# A nanobody against a putative PX domain-containing protein from Hamiltosporidium

Target, the putative PX domain-containing protein: MTNSDIFEISIQKHIYLPEKNCTVYEIVCITNSDHFEKCHSRVLRRYSEFRALHYKMKKDIPALPQFPSKCLNRLNYNVVQERHYMLNAYIKYLGELFFEKKNFNEKWAKCFVEFITNSEYKIK

Starting nanobody, numbered sequentially along the chain: EVKLVESGGGLVQPGGSLRLSCAASGSIFNFLTMGWYRQTPGKQRDLVADIDFNGITKYGDSVKGRFTISRDNTKNTVYLQMNSLKPEDTAVYYCYGRLTRREQYWGQGTQVTVSS

The predicted pose of the binder on its target:
């Protein structure tokens, strides 16, 4: 059943932060769903934050795709491009699960919402 | 970007078997629901079977019990084993991958013809 909810999420770009010597990935979410406080959200997340999210999610979601290992060459252009592509797919997949499972009060669902909408949210 | 390449189609007699393969390129195979649709001329594409990355399968009513879908995540490949083939199974079979309801990838199609 198609409802009238709009939910669009993607990683729009990646940005090198010299002061932290890392790459962050810009998550943009556009939605009219009542489960979200804002219709438009933009947060920056580094790869290690996505990895932390993944391991927290594993406890509540029966199966998740394998998450790639850490990489010493994390600033390498090809690694950053590959991560952009994979993280975009990962966050879109979680969005699909969020609405398909409809268990919006579960810890993983609340964690997902905070991760993609609240720049102050930290995973341990 | 995902590219899907089917193989294994052909001509087979009623009661025969064929195995279709679909190789996926790209790094996101493990996020996809993979599957097969088929289309006869002048008709809409009908679901044949799909399988999510957890291995949960779904089959069209007309193929249940005769067709088996499987996936090999190490080879980025999905398979359709088609047994007890009937003339009404004649169609172009399209490999299909879905990330979200709006992000779908399709192969070029492979012809399966079941005829005496």
């Amino acid at each position: 059943m198609t409802n009238s909810d709009i939910f669009e999420i993607s990683i729009q770009k990646h940005i090198y932060l010299p002061e932290k010597n890392c790459t962050v990935y810009e998550i943009v979410c556009i939605t009219n769903s009542d489960h979200f406080e804002k219709c438009h959200s933009r947060v920056l997340r580094r790869y290690s934050e996505f990895r932390a999210l993944h391991y927290k999610m594993k406890k509540d979601i029966p199966a998740l795709p394998q998450f790639p290992s850490k990489c010493l060459n994390r600033l390498n252009y090809n690694v950053v491009q590959e991560r952009h592509y994979m993280l975009n797919a990962y966050i879109k997949y979680l969005g699909e699960l969020f609405f398909e499972k409809k268990n919006f009060n579960e810890k993983w669902a609340k964690c997902f919402v905070e991760f993609i909408t609240n720049s102050e949210y930290k995973i341990k | 970007e995902v590219k899907l390449v089917e193989s294994g189609g052909g001509l087979v007699q009623p009661g025969g078997s064929l195995r279709l393969s679909c190789a996926a390129s790209g790094s996101i195979f493990n996020f996809l629901t993979m599957g097969w649709y088929r289309q006869t001329p002048g008709k809409q594409r009908d679901l044949v079977a799909d399988i999510d990355f957890n291995g949960i399968t779904k089959y069209g009513d007309s193929v249940k019990g005769r067709f088996t879908i499987s996936r090999d995540n190490t080879k980025n490949t999905v398979y359709l084993q088609m047994n007890s083939l009937k003339p009404e199974d004649t169609a172009v079979y399209y490999c299909y991958g879905r990330l979200t309801r709006r992000e779908q990838y399709w192969g070029q199609g492979t012809q399966v013809t079941v005829s005496s």

Every structure and outcome described here was computed, and none was measured.

## The hydrophobic patch and the CDR3 loop

The first design carried F31L, in CDR1, and came out ahead of the starting nanobody in the prediction. Phe31 had rested against the target's Pro65, Ala89 and Tyr90, and leucine kept the same partners. The contacts did not explain the gain, though a smaller hydrophobic side chain may fit this patch more easily. This design became the incumbent.

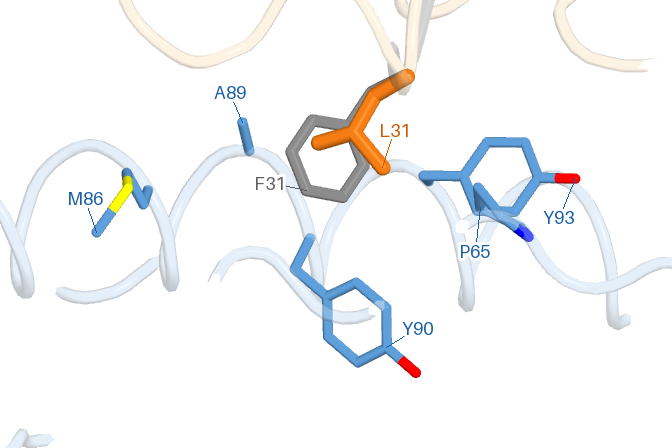
F31L, with the old side chain in gray, the new one in orange, and target residues Pro65, Met86, Ala89, Tyr90 and Tyr93 in blue. Only one of the repeated predictions is pictured each time, with dashes for its possible hydrogen bonds; the discussion ignores those that don't recur across predictions.

Q104T, in CDR3, left predicted affinity about level. Neither glutamine nor threonine made lasting contact with the target. A backbone hydrogen bond between binder Arg101 and target Glu96 disappeared at no evident cost, and the incumbent stayed.

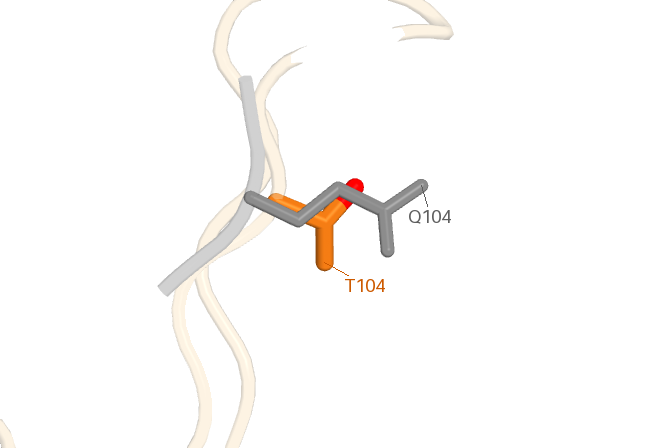
Q104T, with no target residue near enough to be drawn.

R101P, in the same loop, was disfavored by the calculation. Arg101 had held the target's Glu96 through a salt bridge and that backbone hydrogen bond, and the proline variant could not be placed reliably. Proline lacks both a charge and a backbone NH, and its ring restricts the backbone. Since the hydrogen bond had just proved dispensable, the missing charge or a distorted loop was the likelier cause.

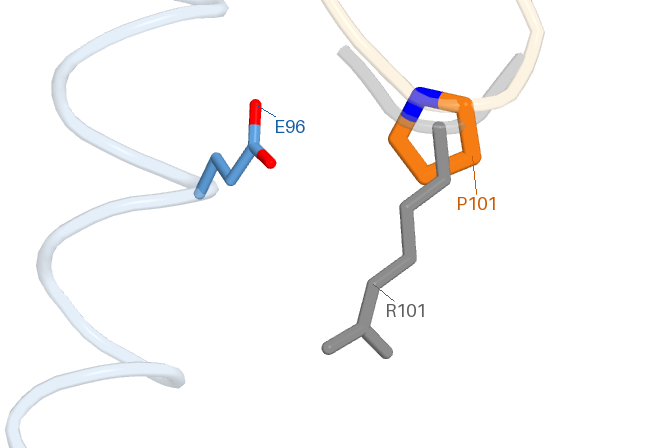
R101P beside target Glu96.

F53V/T100H/R101N gave a large predicted loss. In the incumbent, CDR2's Phe53 lay against target Pro65 and Tyr93, Thr100 against Lys92 and Glu96, and Arg101 paired with Glu96. The changes shortened a hydrophobic side chain, put a ring where a compact residue had been, and removed a positive charge. No dependable pose emerged, and no single change could be blamed.

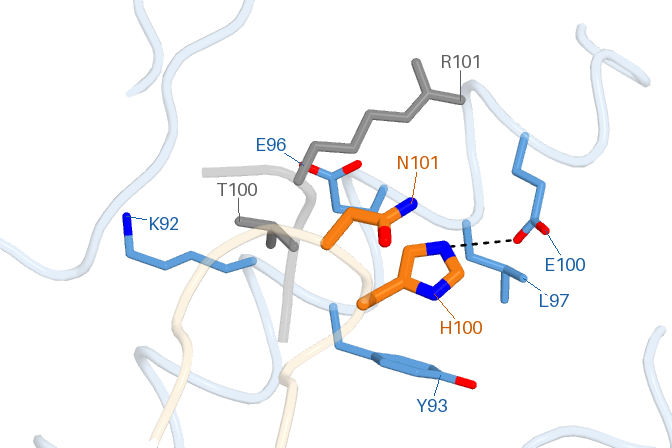
T100H and R101N near target Lys92, Tyr93, Glu96, Leu97 and Glu100.

With I28S/F53L/R101Y, predicted affinity fell steeply. Ile28, in CDR1, had covered target Tyr85 and Ala89, a nonpolar surface that a small, polar serine would be expected to suit poorly. The design also gave up the aromatic ring at 53 and the salt bridge from 101, so the cause remained open, as did the variant's position on the target.

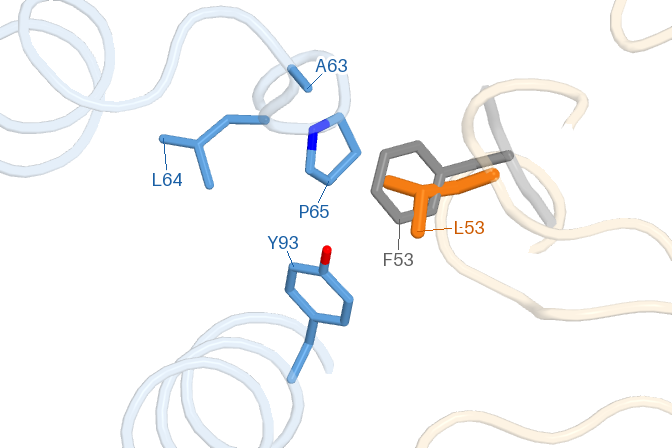
F53L, overlaid on the earlier design's pose, near target Ala63, Leu64, Pro65 and Tyr93.

## The CDR2 edge and position 99

N54G made no appreciable difference to the prediction. Asn54, in CDR2, had only grazed target Ala63, and glycine made no consistent contact. The asparagine seemed to contribute little, and the incumbent was kept.

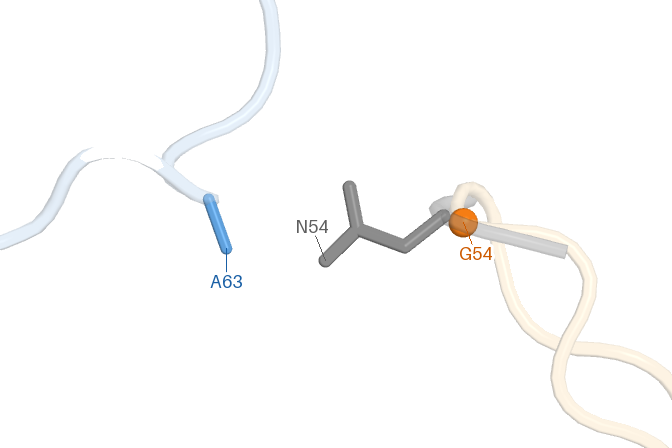
N54G beside target Ala63.

N54Q/L99M/T100A came out far behind in the prediction, with no trustworthy pose. Besides lengthening the peripheral side chain at 54, it altered two CDR3 contacts: Leu99 against target Ala89, and Thr100 against Lys92 and Glu96. Methionine is hydrophobic but more flexible than leucine, and alanine offers less surface than threonine. Their effects could not be separated.

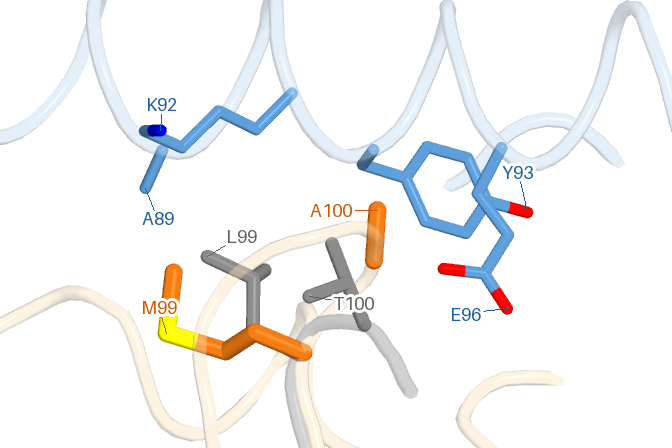
L99M and T100A, overlaid on the earlier design's pose, near target Ala89, Lys92, Tyr93 and Glu96.

L99S by itself was strongly disfavored by the calculation. Leu99 had sat against Ala89 on a target helix, and with serine the binder found no convincing placement. An alanine leaves room on a helix surface for a partner's larger hydrophobic side chain, and serine was probably too short and polar to fill it.

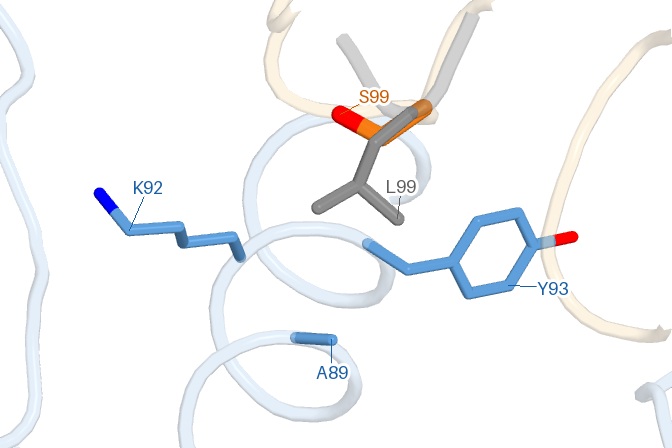
L99S, overlaid on the earlier design's pose, near target Ala89, Lys92 and Tyr93.

For N54A, predicted affinity was essentially unchanged. The faint contact with target Ala63 went, as did the backbone hydrogen bond from binder Arg101 to target Glu96. Neither appeared to matter much, and the change was not carried forward.

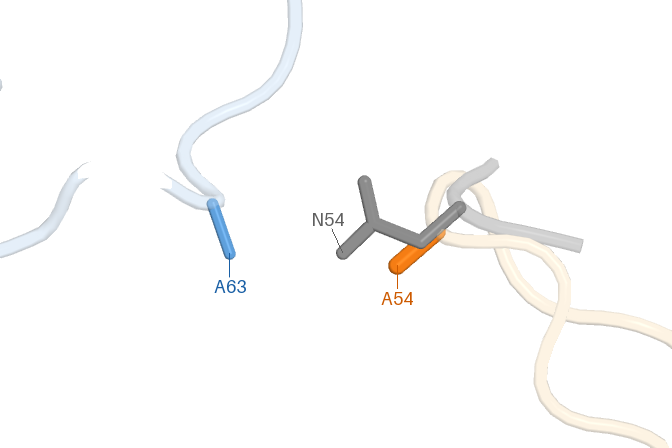
N54A beside target Ala63.

N54K produced a predicted loss. Asparagine had hardly reached target Ala63, and the lysine variant's pose was uncertain, so the contacts offered no explanation. With glycine and alanine both tolerated, this edge may have been less able to accept a long, charged side chain.

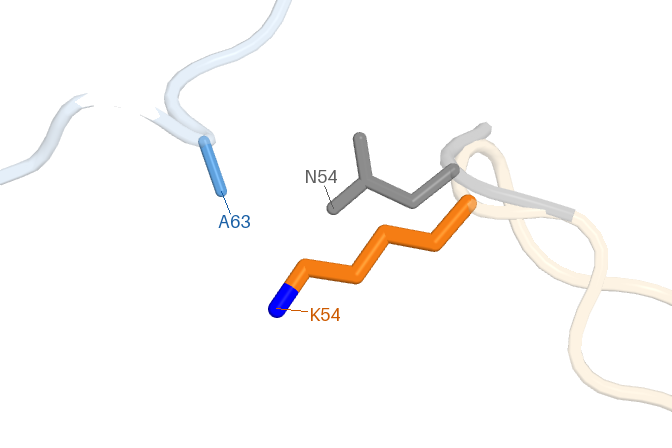
N54K beside target Ala63.

## The surfaces around Met86 and Glu96

S27F/R102K/E103D brought a predicted gain. In CDR1, Ser27 had hydrogen-bonded to target Glu82 and touched Met86, whereas phenylalanine spread across Pro65, Gln66, Phe67, Pro68, Met86 and Tyr90. In CDR3, Lys102 preserved the salt bridge to target Glu8, while the shorter Asp103 only brushed Lys92, with which Glu103 had formed a salt bridge.

The neighbors adjusted too. Binder Ile28 traded target Tyr85 for Met86, Asn30 met Pro65, Leu31 left Ala89, and Val2 lost a backbone hydrogen bond to Tyr85. The broad, largely nonpolar contact of Phe27 was a plausible source of the gain, but it was not tested alone. All three changes entered the incumbent.

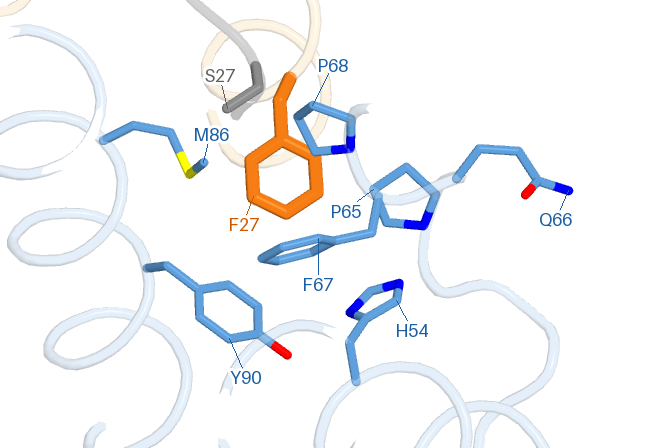
S27F, with the old binder overlaid on the new pose, among target His54, Pro65, Gln66, Phe67, Pro68, Met86 and Tyr90.

Predicted affinity rose with F27G/F53P/K102R. Gly27 retained only a trace of contact with target Met86. Phe53 had by then lost steady contact with the target, and proline lightly met Pro65 and Tyr93. The restored Arg102 still paired with Glu8.

Binder Ile28 regained target Tyr85, Leu31 regained Ala89, and Asn30 exchanged its contact with Pro65 for a hydrogen bond to the backbone of Gln66. Arg101 lost its backbone hydrogen bond to Glu96. Removing the ring at 27 may have let CDR1 settle differently, although the credit belonged to the three changes together. This design became the incumbent, showing that the extensive contacts of Phe27 were not essential.

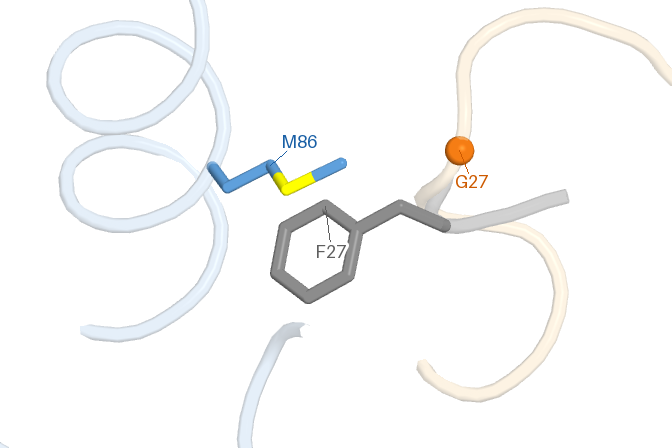
F27G, with the old binder overlaid on the new pose, beside target Met86.

L99A sent predicted affinity sharply lower. Leu99 had been lying against target Ala89 and Lys92, and the alanine variant had no reliable pose. Alanine is nonpolar yet fared poorly, as serine had, which suggested that this site needed bulk as well as hydrophobic character.

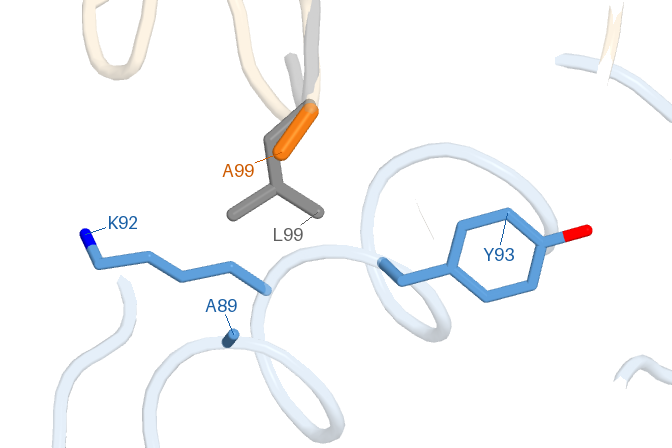
L99A, overlaid on the earlier design's pose, near target Ala89, Lys92 and Tyr93.

The calculation heavily disfavored L31M/P53F/R101P. Met31 kept leucine's contacts with target Pro65, Ala89 and Tyr90, but exchanged Tyr93 for Met86. Phe53 covered Ala63, Leu64, Pro65 and Tyr93, more than proline had. Arg101 had skimmed Met1, Thr2 and Glu96, and Pro101 skimmed only Glu96.

Meanwhile, binder Leu99 and Thr100 both came away from target Lys92. That would fit a proline reshaping CDR3, given the earlier result for R101P, but the other two changes could also have contributed.

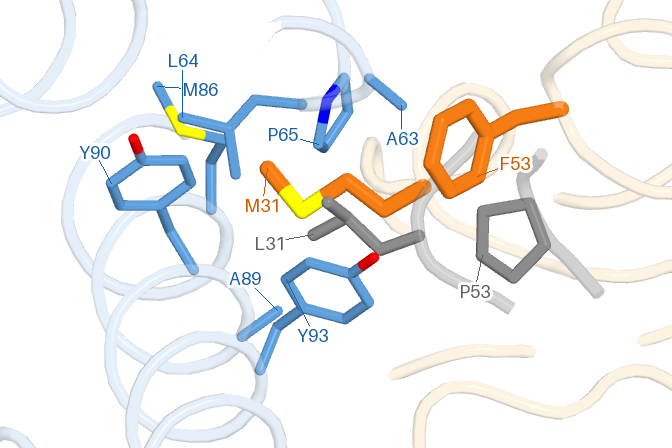
L31M and P53F near target Ala63, Leu64, Pro65, Met86, Ala89, Tyr90 and Tyr93.

R101M came out about even in the prediction and was not adopted. Arginine's slight contacts with target Met1, Thr2 and Glu96 gave way to a backbone hydrogen bond with Glu96. A positive charge at 101 was apparently unnecessary in this incumbent, which pointed toward backbone shape as the difficulty with proline.

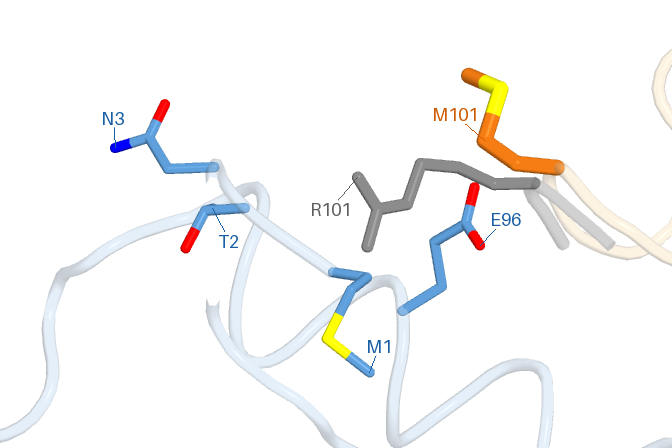
R101M near target Met1, Thr2, Asn3 and Glu96.

## The face around Ala89 and its rim

A large predicted loss followed I28E/N30S/L99Y. Ile28 had contacted target Tyr85 and Ala89, Asn30 had bonded to the backbone of Gln66, and Leu99 had contacted Ala89 and Lys92. Glutamate brought a charge to a nonpolar site, serine shortened a hydrogen-bonding side chain, and tyrosine added a bulky ring. Any of these could have hurt, and no credible pose was available to distinguish them.

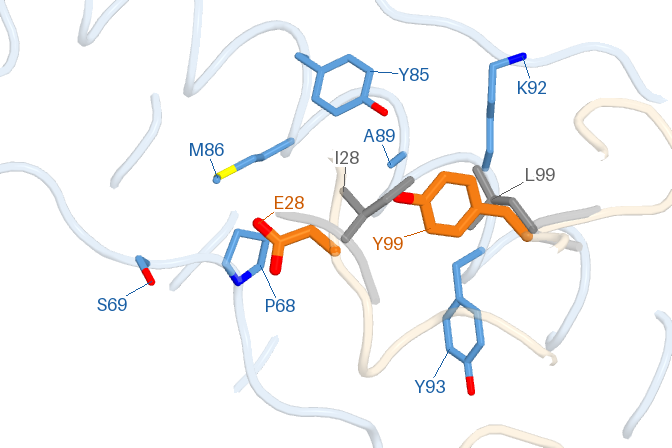
L99Y and I28E, overlaid on the earlier design's pose, near target Pro68, Tyr85, Met86, Ala89, Lys92 and Tyr93.

N54G, now made next to Pro53, was favored by the calculation. Like asparagine, glycine only grazed target Ala63, and the new contacts arose elsewhere. Binder Pro53 and Leu99 settled against target Tyr93, and Gly26 formed a backbone hydrogen bond to Tyr85. Glycine can adopt backbone angles that most residues cannot, which may have eased the turn after proline. That would explain why the same change had been neutral beside Phe53. It joined the incumbent.

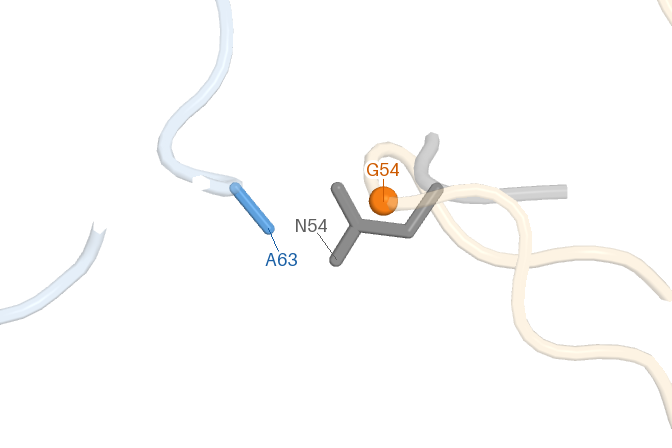
N54G beside target Ala63.

Predicted affinity was much lower for I28E/L31Q/L99Q. All three original side chains had converged on target Ala89, with Ile28 also covering Tyr85 and Met86, Leu31 covering Pro65, Tyr90 and Tyr93, and Leu99 covering Lys92 and Tyr93. Charged or polar replacements would be costly to bury there, which probably explained why the variant could not be positioned with any certainty. Their individual shares were unknown.

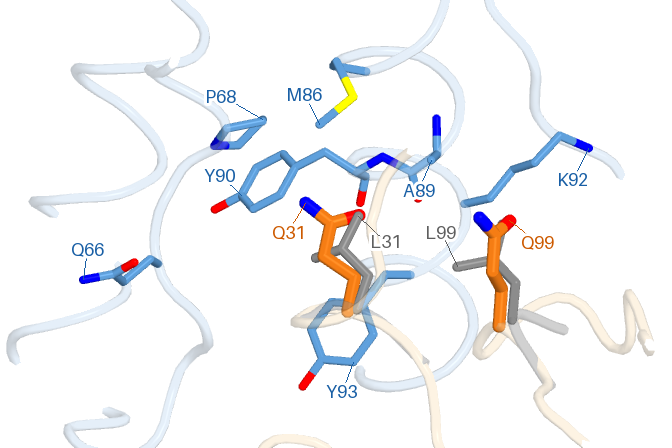
L31Q and L99Q, overlaid on the earlier design's pose, near target Gln66, Pro68, Met86, Ala89, Tyr90, Lys92 and Tyr93.

I28A alone fell well behind in the prediction. Isoleucine had spanned target Tyr85, Met86 and Ala89, while alanine made only marginal contact with Ala89, and the binder shifted on the target. As at position 99, a methyl group seemed too small to replace a branched hydrophobic side chain.

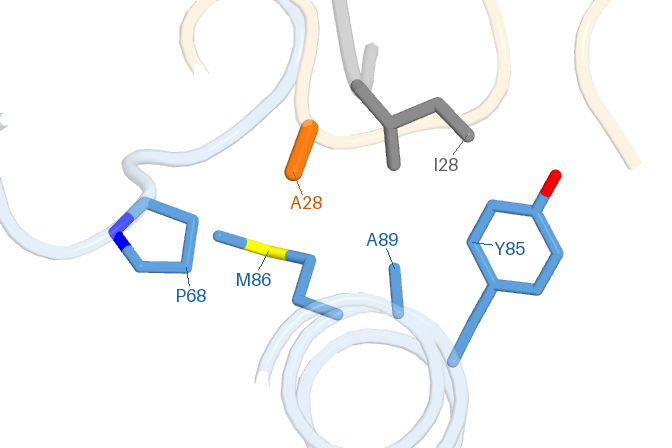
I28A near target Pro68, Tyr85, Met86 and Ala89.

## The interface as a whole

The best design was the incumbent formed by the second N54G change, and it differed from the start by S27G/F31L/F53P/N54G/E103D. Its predicted affinity was much higher than the starting nanobody's, although its interface was modelled with only moderate confidence.

Final sequence: EVKLVESGGGLVQPGGSLRLSCAASGGIFNLLTMGWYRQTPGKQRDLVADIDPGGITKYGDSVKGRFTISRDNTKNTVYLQMNSLKPEDTAVYYCYGRLTRRDQYWGQGTQVTVSS

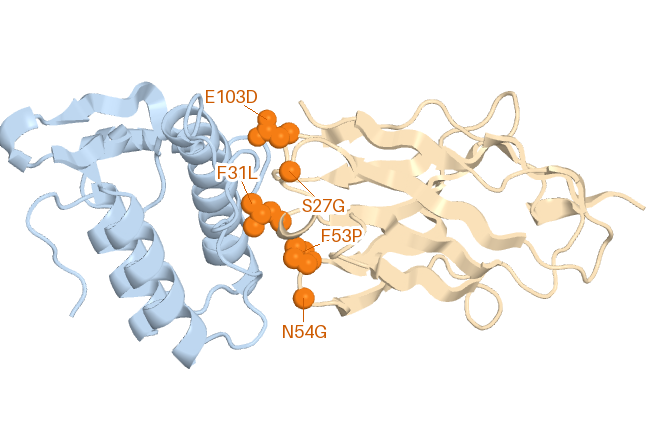
The whole final complex, with the target in pale blue, the binder in pale orange, and side chains that differ from the start as orange spheres.

The predictions favored a cluster of medium-sized aliphatic side chains around the target's Ala89. Binder Ile28 covered the Tyr85 and Met86 side, Leu31 reached Pro65, Tyr90 and Tyr93, and Leu99 lay against Lys92 and Tyr93. Single changes showed the need for bulk at 28 and 99, and a preference for leucine over phenylalanine at 31. In CDR2, glycine at 54 was favored once proline preceded it.

Polar contacts surrounded this center. Binder Arg102 and Asp103 formed salt bridges with target Glu8 and Lys92, Asn30 bonded to the backbone of Gln66, and the backbone of Gly26 bonded to Tyr85. Thr100 rested on Lys92 and Glu96, and Arg101 hydrogen-bonded to Asn3. Few of these positions were tested alone. Binder Asp52 remained near target Glu100, a possible repulsion that was never explored.

The calculations argued against small side chains at 28 or 99, polar replacements across the hydrophobic cluster, proline at 101 and lysine at 54. Above all, they favored keeping the surface around Ala89 filled with well-fitting hydrophobic side chains.